# Side-chain requirements of an antibody Fv directed at an RsbU N-terminal domain

An aspartate near the end of a helix distinguished the site, its acidic side chain lying beside a patch of leucine, valine, isoleucine and proline. The target was an actinomycete phosphoserine phosphatase RsbU N-terminal domain-containing protein, and the binder was an antibody Fv.

Target sequence: MTPLENLQRDYRAAFLQYLPRREEAALHTGYKLGRAAVTDGLSILELARVHHEVFLEVLCDIPTEDLTAVTTAASDFFLEVLATFDMAQRGFLDGN

Starting Fv: VH: EVQLVQSGAEVKKPGESLKISCKGSGYTFTDYQIGWVRQMPGKGLEWMGIIKRNFSGTRYSPSFQGQVTISADKSISTAYLQWSSLKASDTAMYYCARIEYIRDSLWVIAYWGQGTLVTVSS VL: QSVLTQPPSVSGAPGQRVTISCTGSSSNPEILDVVHWYQQLPGTAPKLLIYGNDKRASGVPDRFSGSKSGTSASLAITGLQSEDEADYYCQSLDGSLIVDVFGGGTKLTVL

The predicted pose of the binder on its target:
Amino acid sequence: MTPLENLQRDYRAAFLQYLPRREEAALHTGYKLGRAAVTDGLSILELARVHHEVFLEVLCDIPTEDLTAVTTAASDFFLEVLATFDMAQRGFLDGN
Amino acid sequence: EVQLVQSGAEVKKPGESLKISCKGSGYTFTDYQIGWVRQMPGKGLEWMGIIKRNFSGTRYSPSFQGQVTISADKSISTAYLQWSSLKASDTAMYYCARIEYIRDSLWVIAYWGQGTLVTVSS
Amino acid sequence: QSVLTQPPSVSGAPGQRVTISCTGSSSNPEILDVVHWYQQLPGTAPKLLIYGNDKRASGVPDRFSGSKSGTSASLAITGLQSEDEADYYCQSLDGSLIVDVFGGGTKLTVL
């Protein structure tokens, strides 16, 4: 149960919660992931790798007619996670 | 018409191997996941695992990882559930299930096989 | 133990309304909030009843309805009939492992 393994698990769950709703309120779980990744000392590259792994895993099980909708959702979700990671990391560095 | 037809009931002894089957018809077999569900006598439904679309891999519930093997033969539109060494505790009804993605509902079990009763006793 | 909690049994008289709950734990956020319901008539395979919290499967009468609020989902049956006597299971996805989980099941008895 490394921090990276926890991020993979939590990212997957949060994205799959977001996918059926695609509402701004549902992005909040993604927001929490960005903050948690900074707290756990994970790099932005590790976060990006987790996103890519989860996204590809989900895509393998999606019909062709839903690919655009799922890809759009994945992009919006990932941007929310990145924004919160960036804000949390900047606050961490400024606190030095 | 979409149908999942499972192999017949089995009576086995502990230590024997077994492979049961689920044949899909009325659709393109490789377009959907096939999963397996156990129901022990008088008990509820337990998810065992799946074979992914296009035969691209398997995923198991943690309780069943290493306990069974899920496979398929796409040339005959058939999925399999296999034990290398049966135990008395494997006595149960086993269902196959076609899993489909429905937008905004994620993955749902839309179609079920009729079940295969496996009895393991000395 | 199932991570989705259902009452073991419910009962009602013909024509009445019954509800069956399916509750996830607030301490287990990995359980998705999209819930499906299955009916298992005695001696038969399960069949899809409600999907996506509130959508009826093909051929399901409108006296069956689903709803969800927070971590709790509910199946309601109005105009109860003897043919509704069955086991009912909720199901959701454990998104952390992409593994389906079933509730423990609820036996409906029609009095």

All structures and effects on binding described here were computed estimates, and none was measured. Binder residues carry the prefix VH or VL and are numbered sequentially along each chain; unprefixed residues belong to the target. Each mutant was made from, and compared with, the best design so far, termed the incumbent.

## 1. VH E100N + VL V34L

VH E100 in CDR-H3 had no stable target contact, while VL V34 in CDR-L1 rested against P20. Calculations indicated that the pair strongly favored complex formation, and it became the incumbent. VL L34 still met P20, VH N100 remained uninvolved, and VH L106 gained L16, although the salt bridge from VH D104 to R22 and the contact of VL I98 with E57 were lost. Better nonpolar packing may have contributed, but the two replacements were not separated here.

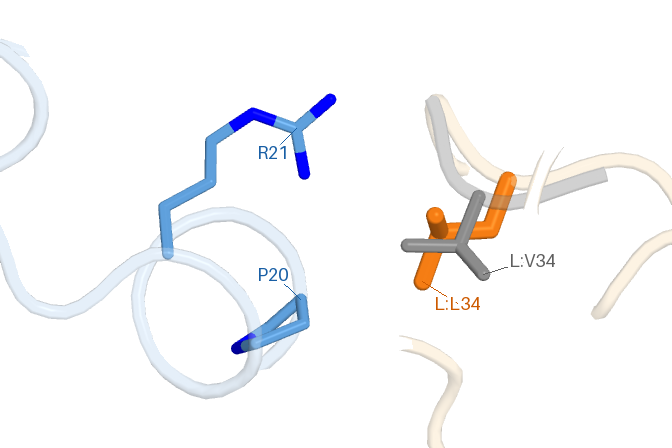
VL V34L near target P20 and R21, with the old side chain gray, the new one orange and target residues blue. In every panel, a dashed line is a polar contact in that particular model; the discussion ignores those that don't recur across predictions.

## 2. VH Q33H + VH K52L

VH Q33 in CDR-H1 and VH K52 in CDR-H2 both lay against the aspartate, D61. The replacements were predicted to leave the Fv a far poorer binder, and the incumbent stood. No reliable complex emerged. Losing an amide and a positive charge beside a carboxylate was plausibly costly, though either change could have dominated.

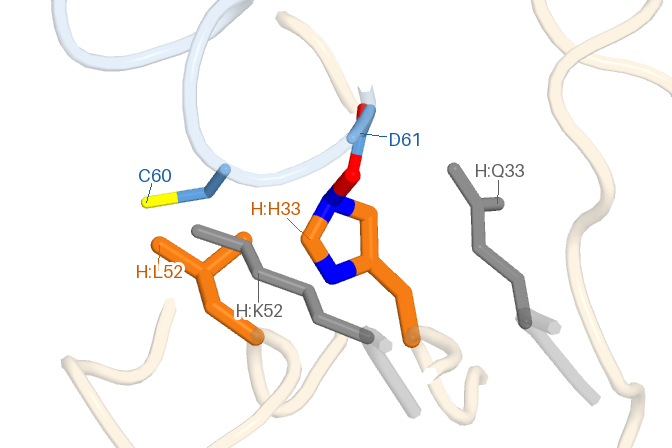
VH Q33H + VH K52L near target C60 and D61.

## 3. VL E30G

VL E30 in CDR-L1 made no persistent target contact in the incumbent. When introduced, glycine improved predicted binding, and it was carried forward. VL G30 grazed A13, and nearby VL L32 gained contact with Q17. Removing a long side chain may have let the loop settle against this helix.

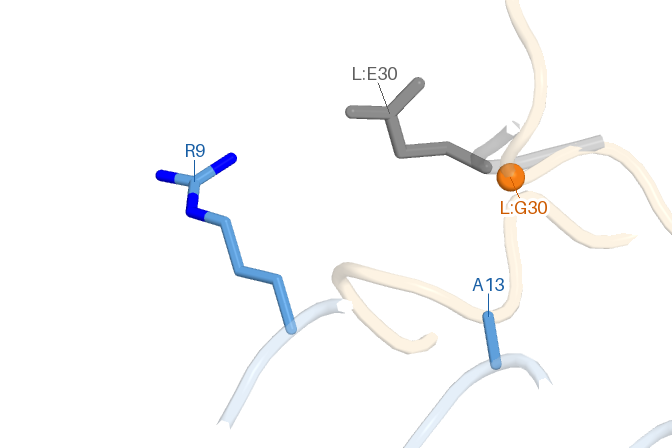
VL E30G near target R9 and A13.

## 4. VH I99T + VL I98L

VH I99 in CDR-H3 lacked a steady target partner, whereas VL I98 in CDR-L3 leaned on R12 and L16. Judged against the incumbent, the pair conferred essentially no change in modelled binding and was not retained. VL L98 kept R12 and exchanged L16 for E57, while VH T99 stayed out of contact. An equally large aliphatic residue apparently sufficed at the VL position.

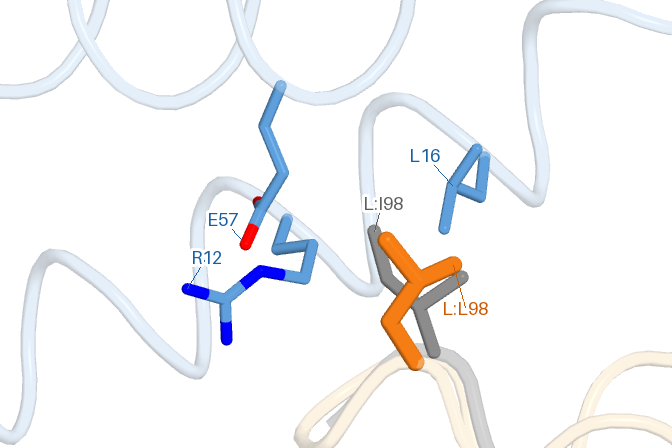
VL I98L near target R12, L16 and E57.

## 5. VH Y101R + VH W107Y

In CDR-H3, VH Y101 covered I62, P63 and D66, while VH W107 lay against L16, V58 and D61 and hydrogen-bonded to the D61 backbone. Following the replacements, predicted binding was greatly reduced, and the mutant was dropped. It could not be placed on the target with confidence. Arginine lacks an aromatic ring and tyrosine cannot reproduce the breadth or NH group of an indole, so either change might have been responsible.

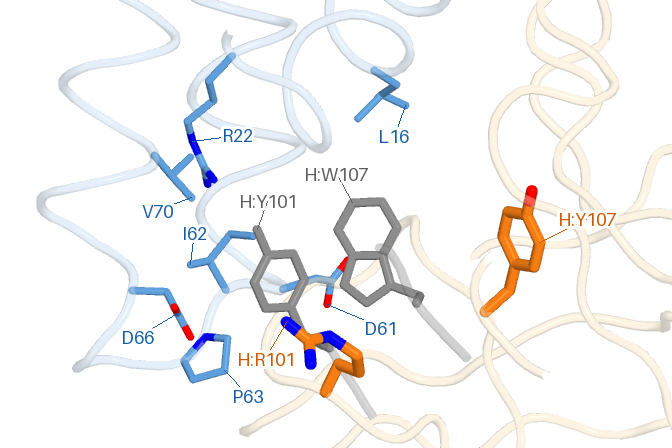
VH Y101R + VH W107Y, laid onto the earlier design's pose, near target L16, D61, I62, P63 and D66.

## 6. VL L34I

VL L34 sat against P20. With isoleucine swapped in, the Fv ended up a weaker predicted binder, so leucine stayed. The P20 contact survived and VH D104 regained its salt bridge to R22, but VH L106 lost L16, and VL L32 lost L16 and Q17. Isoleucine, like the original valine, branches at the β-carbon, a shape that may have hindered packing by its neighbors.

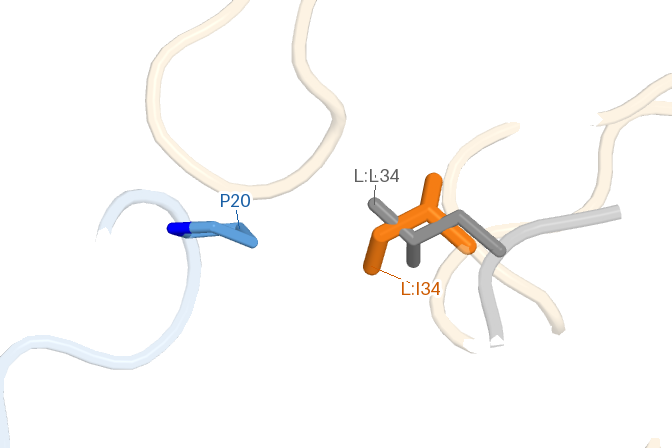
VL L34I beside target P20.

## 7. VH R53V + VH Y101D

VH R53 in CDR-H2 contacted D61 and I62, with a backbone hydrogen bond to D61; VH Y101 covered I62, P63 and D66. Calculations indicated that the pair strongly disfavored complex formation, and it was set aside. No dependable binding geometry was obtained. Both side chains became shorter, and the new aspartate might have been repelled by D66, but their separate costs were unresolved.

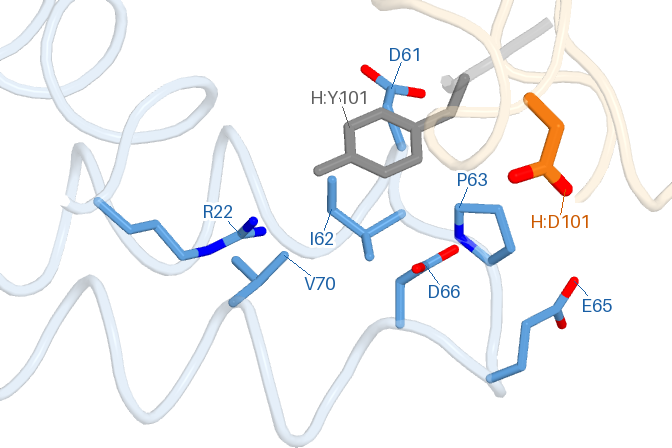
VH Y101D, laid onto the earlier design's pose, near target I62, P63, E65 and D66.

## 8. VH R59L

VH R59 in CDR-H2 formed a salt bridge with D61. Leucine was predicted to make the Fv a much poorer binder than the incumbent, which remained. VH L59 found no lasting target contact. An unfavorable approach of VH R103 to R22 also disappeared, but this apparently could not offset the lost charge pairing.

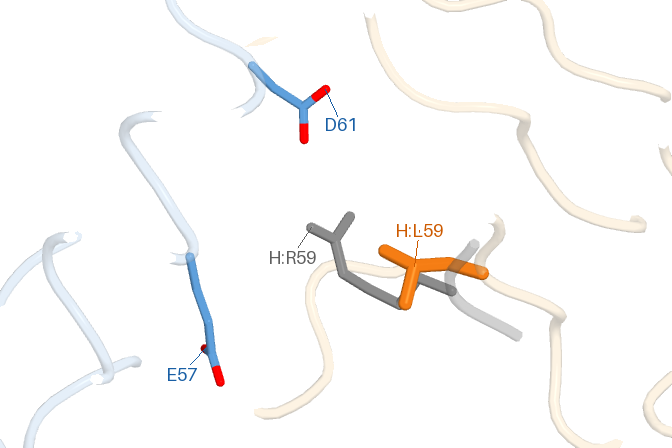
VH R59L near target E57 and D61.

## 9. VH S105I

VH S105 in CDR-H3 only brushed P20. Introducing isoleucine had little effect on computed binding, and serine was kept. VH I105 touched P20 just as lightly, suggesting that the added bulk buried little target surface. A hydrogen bond from VH R103 to the E65 backbone and a salt bridge from VH D104 to R22 appeared without evident benefit.

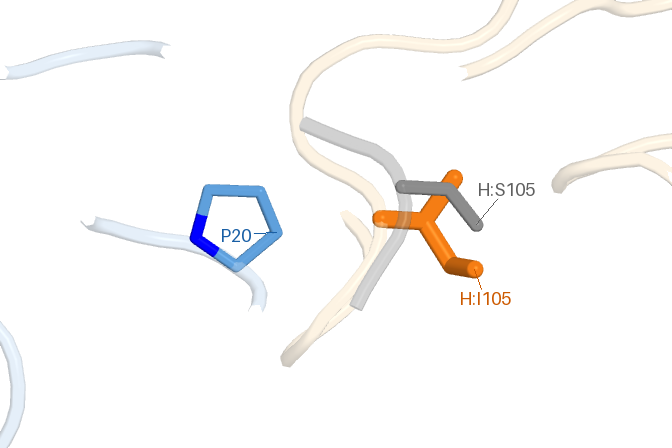
VH S105I beside target P20.

## 10. VL L93W

VL L93 in CDR-L3 made marginal contact with L16. Relative to the incumbent, tryptophan conferred greatly diminished predicted binding and was not adopted. VL W93 packed against L16, but VL L32 lost L16 and Q17, and VH W107 lost V58. The large ring probably won its own contact by displacing its neighbors.

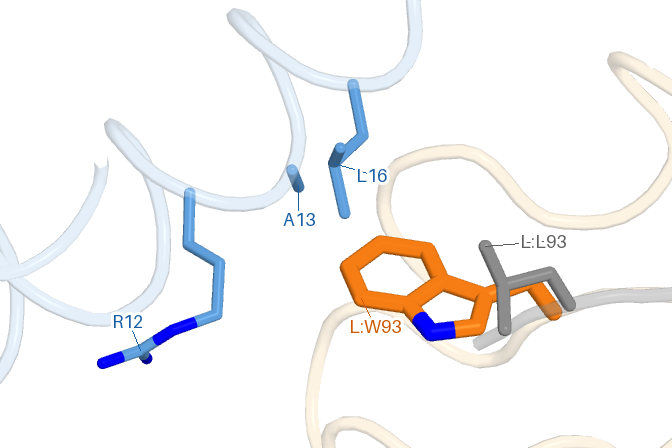
VL L93W near target R12, A13 and L16.

## 11. VL I98V

VL I98 rested on R12 and L16. After its replacement with valine, modelled binding was reduced, and isoleucine was retained. VL V98 had no consistent target contact. Since leucine had been tolerated in mutant 4, the likely shortcoming was reach, valine being one carbon smaller than either.

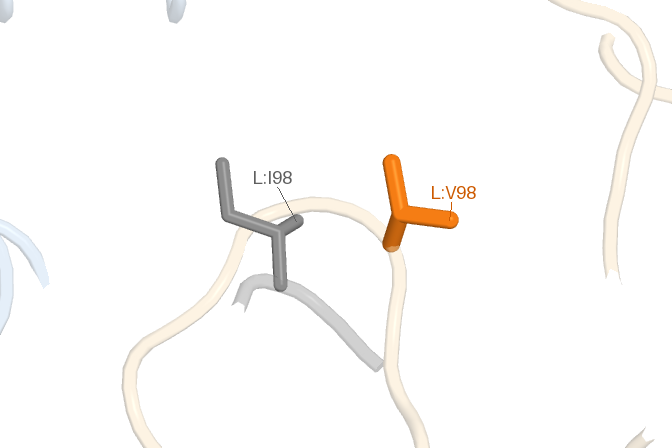
VL I98V, with the old binder laid onto the new pose and no target residue close enough to be drawn.

## 12. VL G30D

VL G30 lightly touched A13. With aspartate swapped in, the Fv was expected to bind much like the incumbent, and glycine stayed. VL D30 lay near the like-charged D10 without evident penalty. The earlier gain from removing glutamate therefore seemed to reflect side-chain length more than charge.

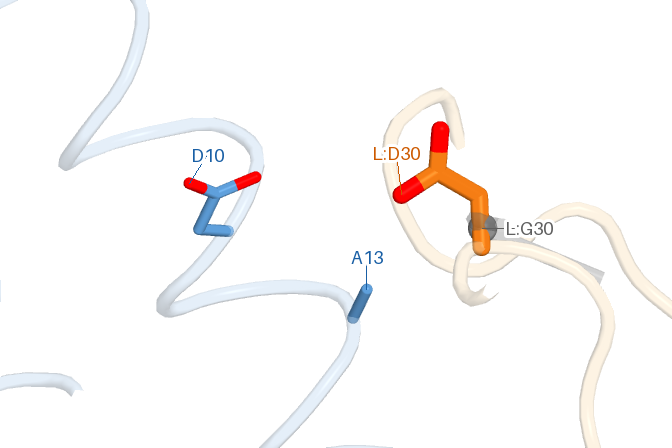
VL G30D near target D10 and A13.

## 13. VH R53L

VH R53 lay along D61 and I62 and made a backbone hydrogen bond to D61. Calculations indicated that leucine strongly disfavored the complex, leaving the incumbent in place. VH L53 lost steady contact, the salt bridge from VH R59 to D61 broke, and VH Y101 lost D66. VH K52 instead bonded to D61 and the E57 backbone, and VH N54 to the C60 backbone, without compensating. The arginine thus appeared to help position the surrounding loop.

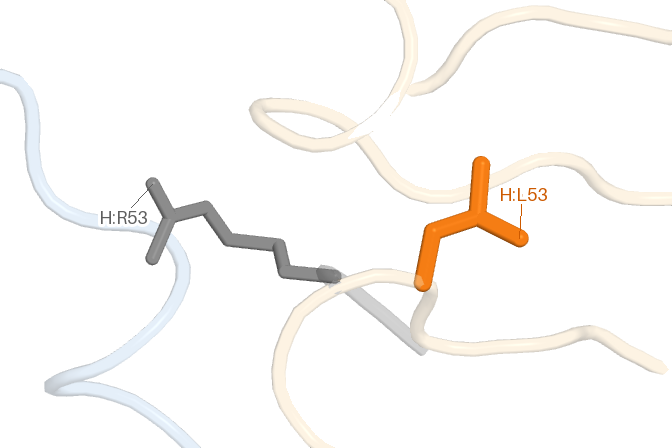
VH R53L, with the old binder laid onto the new pose and no target residue near enough to appear.

## 14. VL G95L

VL G95 in CDR-L3 skimmed R12, A13 and L16. Leucine was predicted to leave binding about unchanged and was not carried forward. VL L95 packed against A13, L16 and Q17, while VL L32 gave up L16 and Q17. One leucine seemingly took over surface that another had already covered.

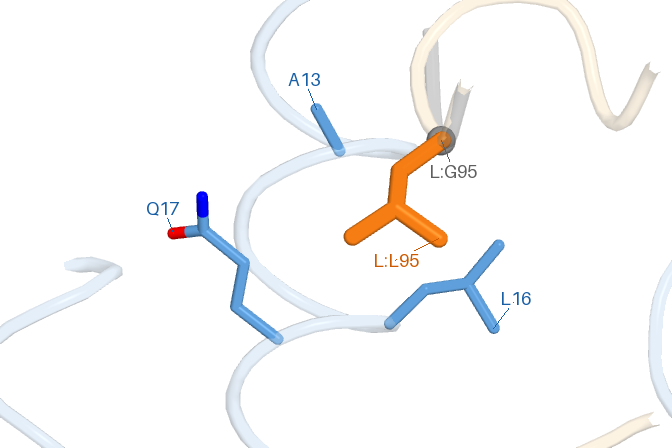
VL G95L near target A13, L16 and Q17.

## 15. VH S105M + VL I31V

VH S105 grazed P20, and VL I31 in CDR-L1 had no stable target contact. Introduced together, the replacements severely impaired predicted binding and were discarded. No trustworthy arrangement of the complex resulted, and the earlier contacts did not explain the loss.

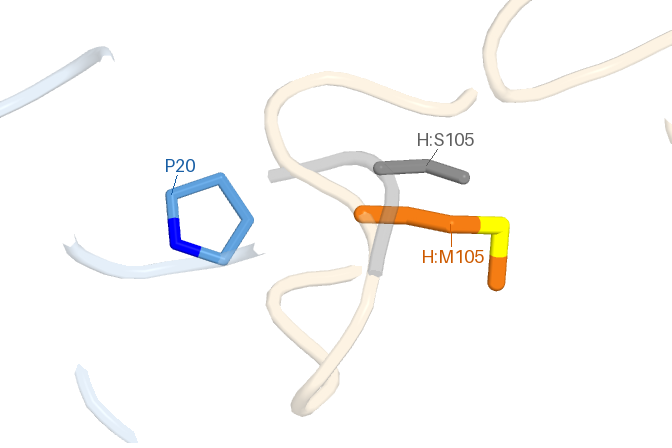
VH S105M beside target P20.

## 16. VH K52R + VL D100H

VH K52 touched D61 without forming a salt bridge, and VL D100 in CDR-L3 had no regular target partner. Judged against the incumbent, the pair conferred improved predicted binding and was adopted. VH R52 formed a salt bridge with D61 and a hydrogen bond to the E57 backbone, while VL H100 remained out of contact. VH R103 engaged A69 and the E65 backbone and no longer lay close to R22, and VH D104 gained a backbone hydrogen bond to R21. The ability of a guanidinium group to bridge acceptors offered a plausible explanation, although the VL replacement may also have contributed.

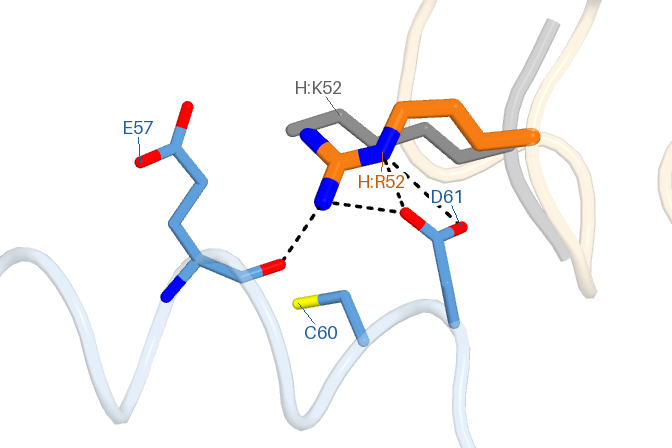
VH K52R near target E57, C60 and D61.

## The resulting design and the preferences of the target

The best design overall was mutant 16, which carried VH K52R + VH E100N + VL E30G + VL V34L + VL D100H. It was predicted to bind far better than the starting Fv, through a confidently modelled interface.

Final Fv: VH: EVQLVQSGAEVKKPGESLKISCKGSGYTFTDYQIGWVRQMPGKGLEWMGIIRRNFSGTRYSPSFQGQVTISADKSISTAYLQWSSLKASDTAMYYCARINYIRDSLWVIAYWGQGTLVTVSS VL: QSVLTQPPSVSGAPGQRVTISCTGSSSNPGILDLVHWYQQLPGTAPKLLIYGNDKRASGVPDRFSGSKSGTSASLAITGLQSEDEADYYCQSLDGSLIVHVFGGGTKLTVL

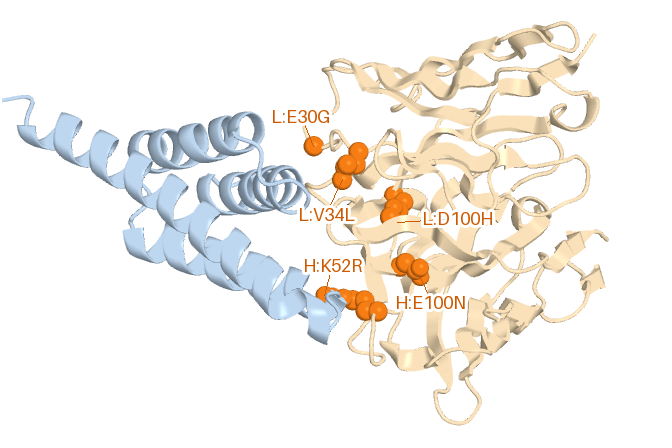
The whole final complex, with the target pale blue, the binder pale orange and side chains that differ from the start as orange spheres.

The predictions favored a basic, hydrogen-bonding cluster around D61, formed by VH R52, VH R53 and VH R59 together with VH Q33. The evidence was firmest for VH R53 and VH R59, where single replacements with leucine were very costly. The aromatic VH Y101 and VH W107 covered the adjoining surface, although support for keeping them came only from double mutants.

Around L16 and P20, the predictions favored aliphatic residues of a particular size and shape: leucine at VL 34, isoleucine or possibly leucine at VL 98, and room for VL L32 and VH L106 to pack. A short residue suited VL 30. The changes to avoid were loss of the arginines facing D61, β-branching at VL 34, shortening at VL 98 and a bulky ring at VL 93. Extra hydrophobic bulk at VH 105 or VL 95 brought no predicted advantage.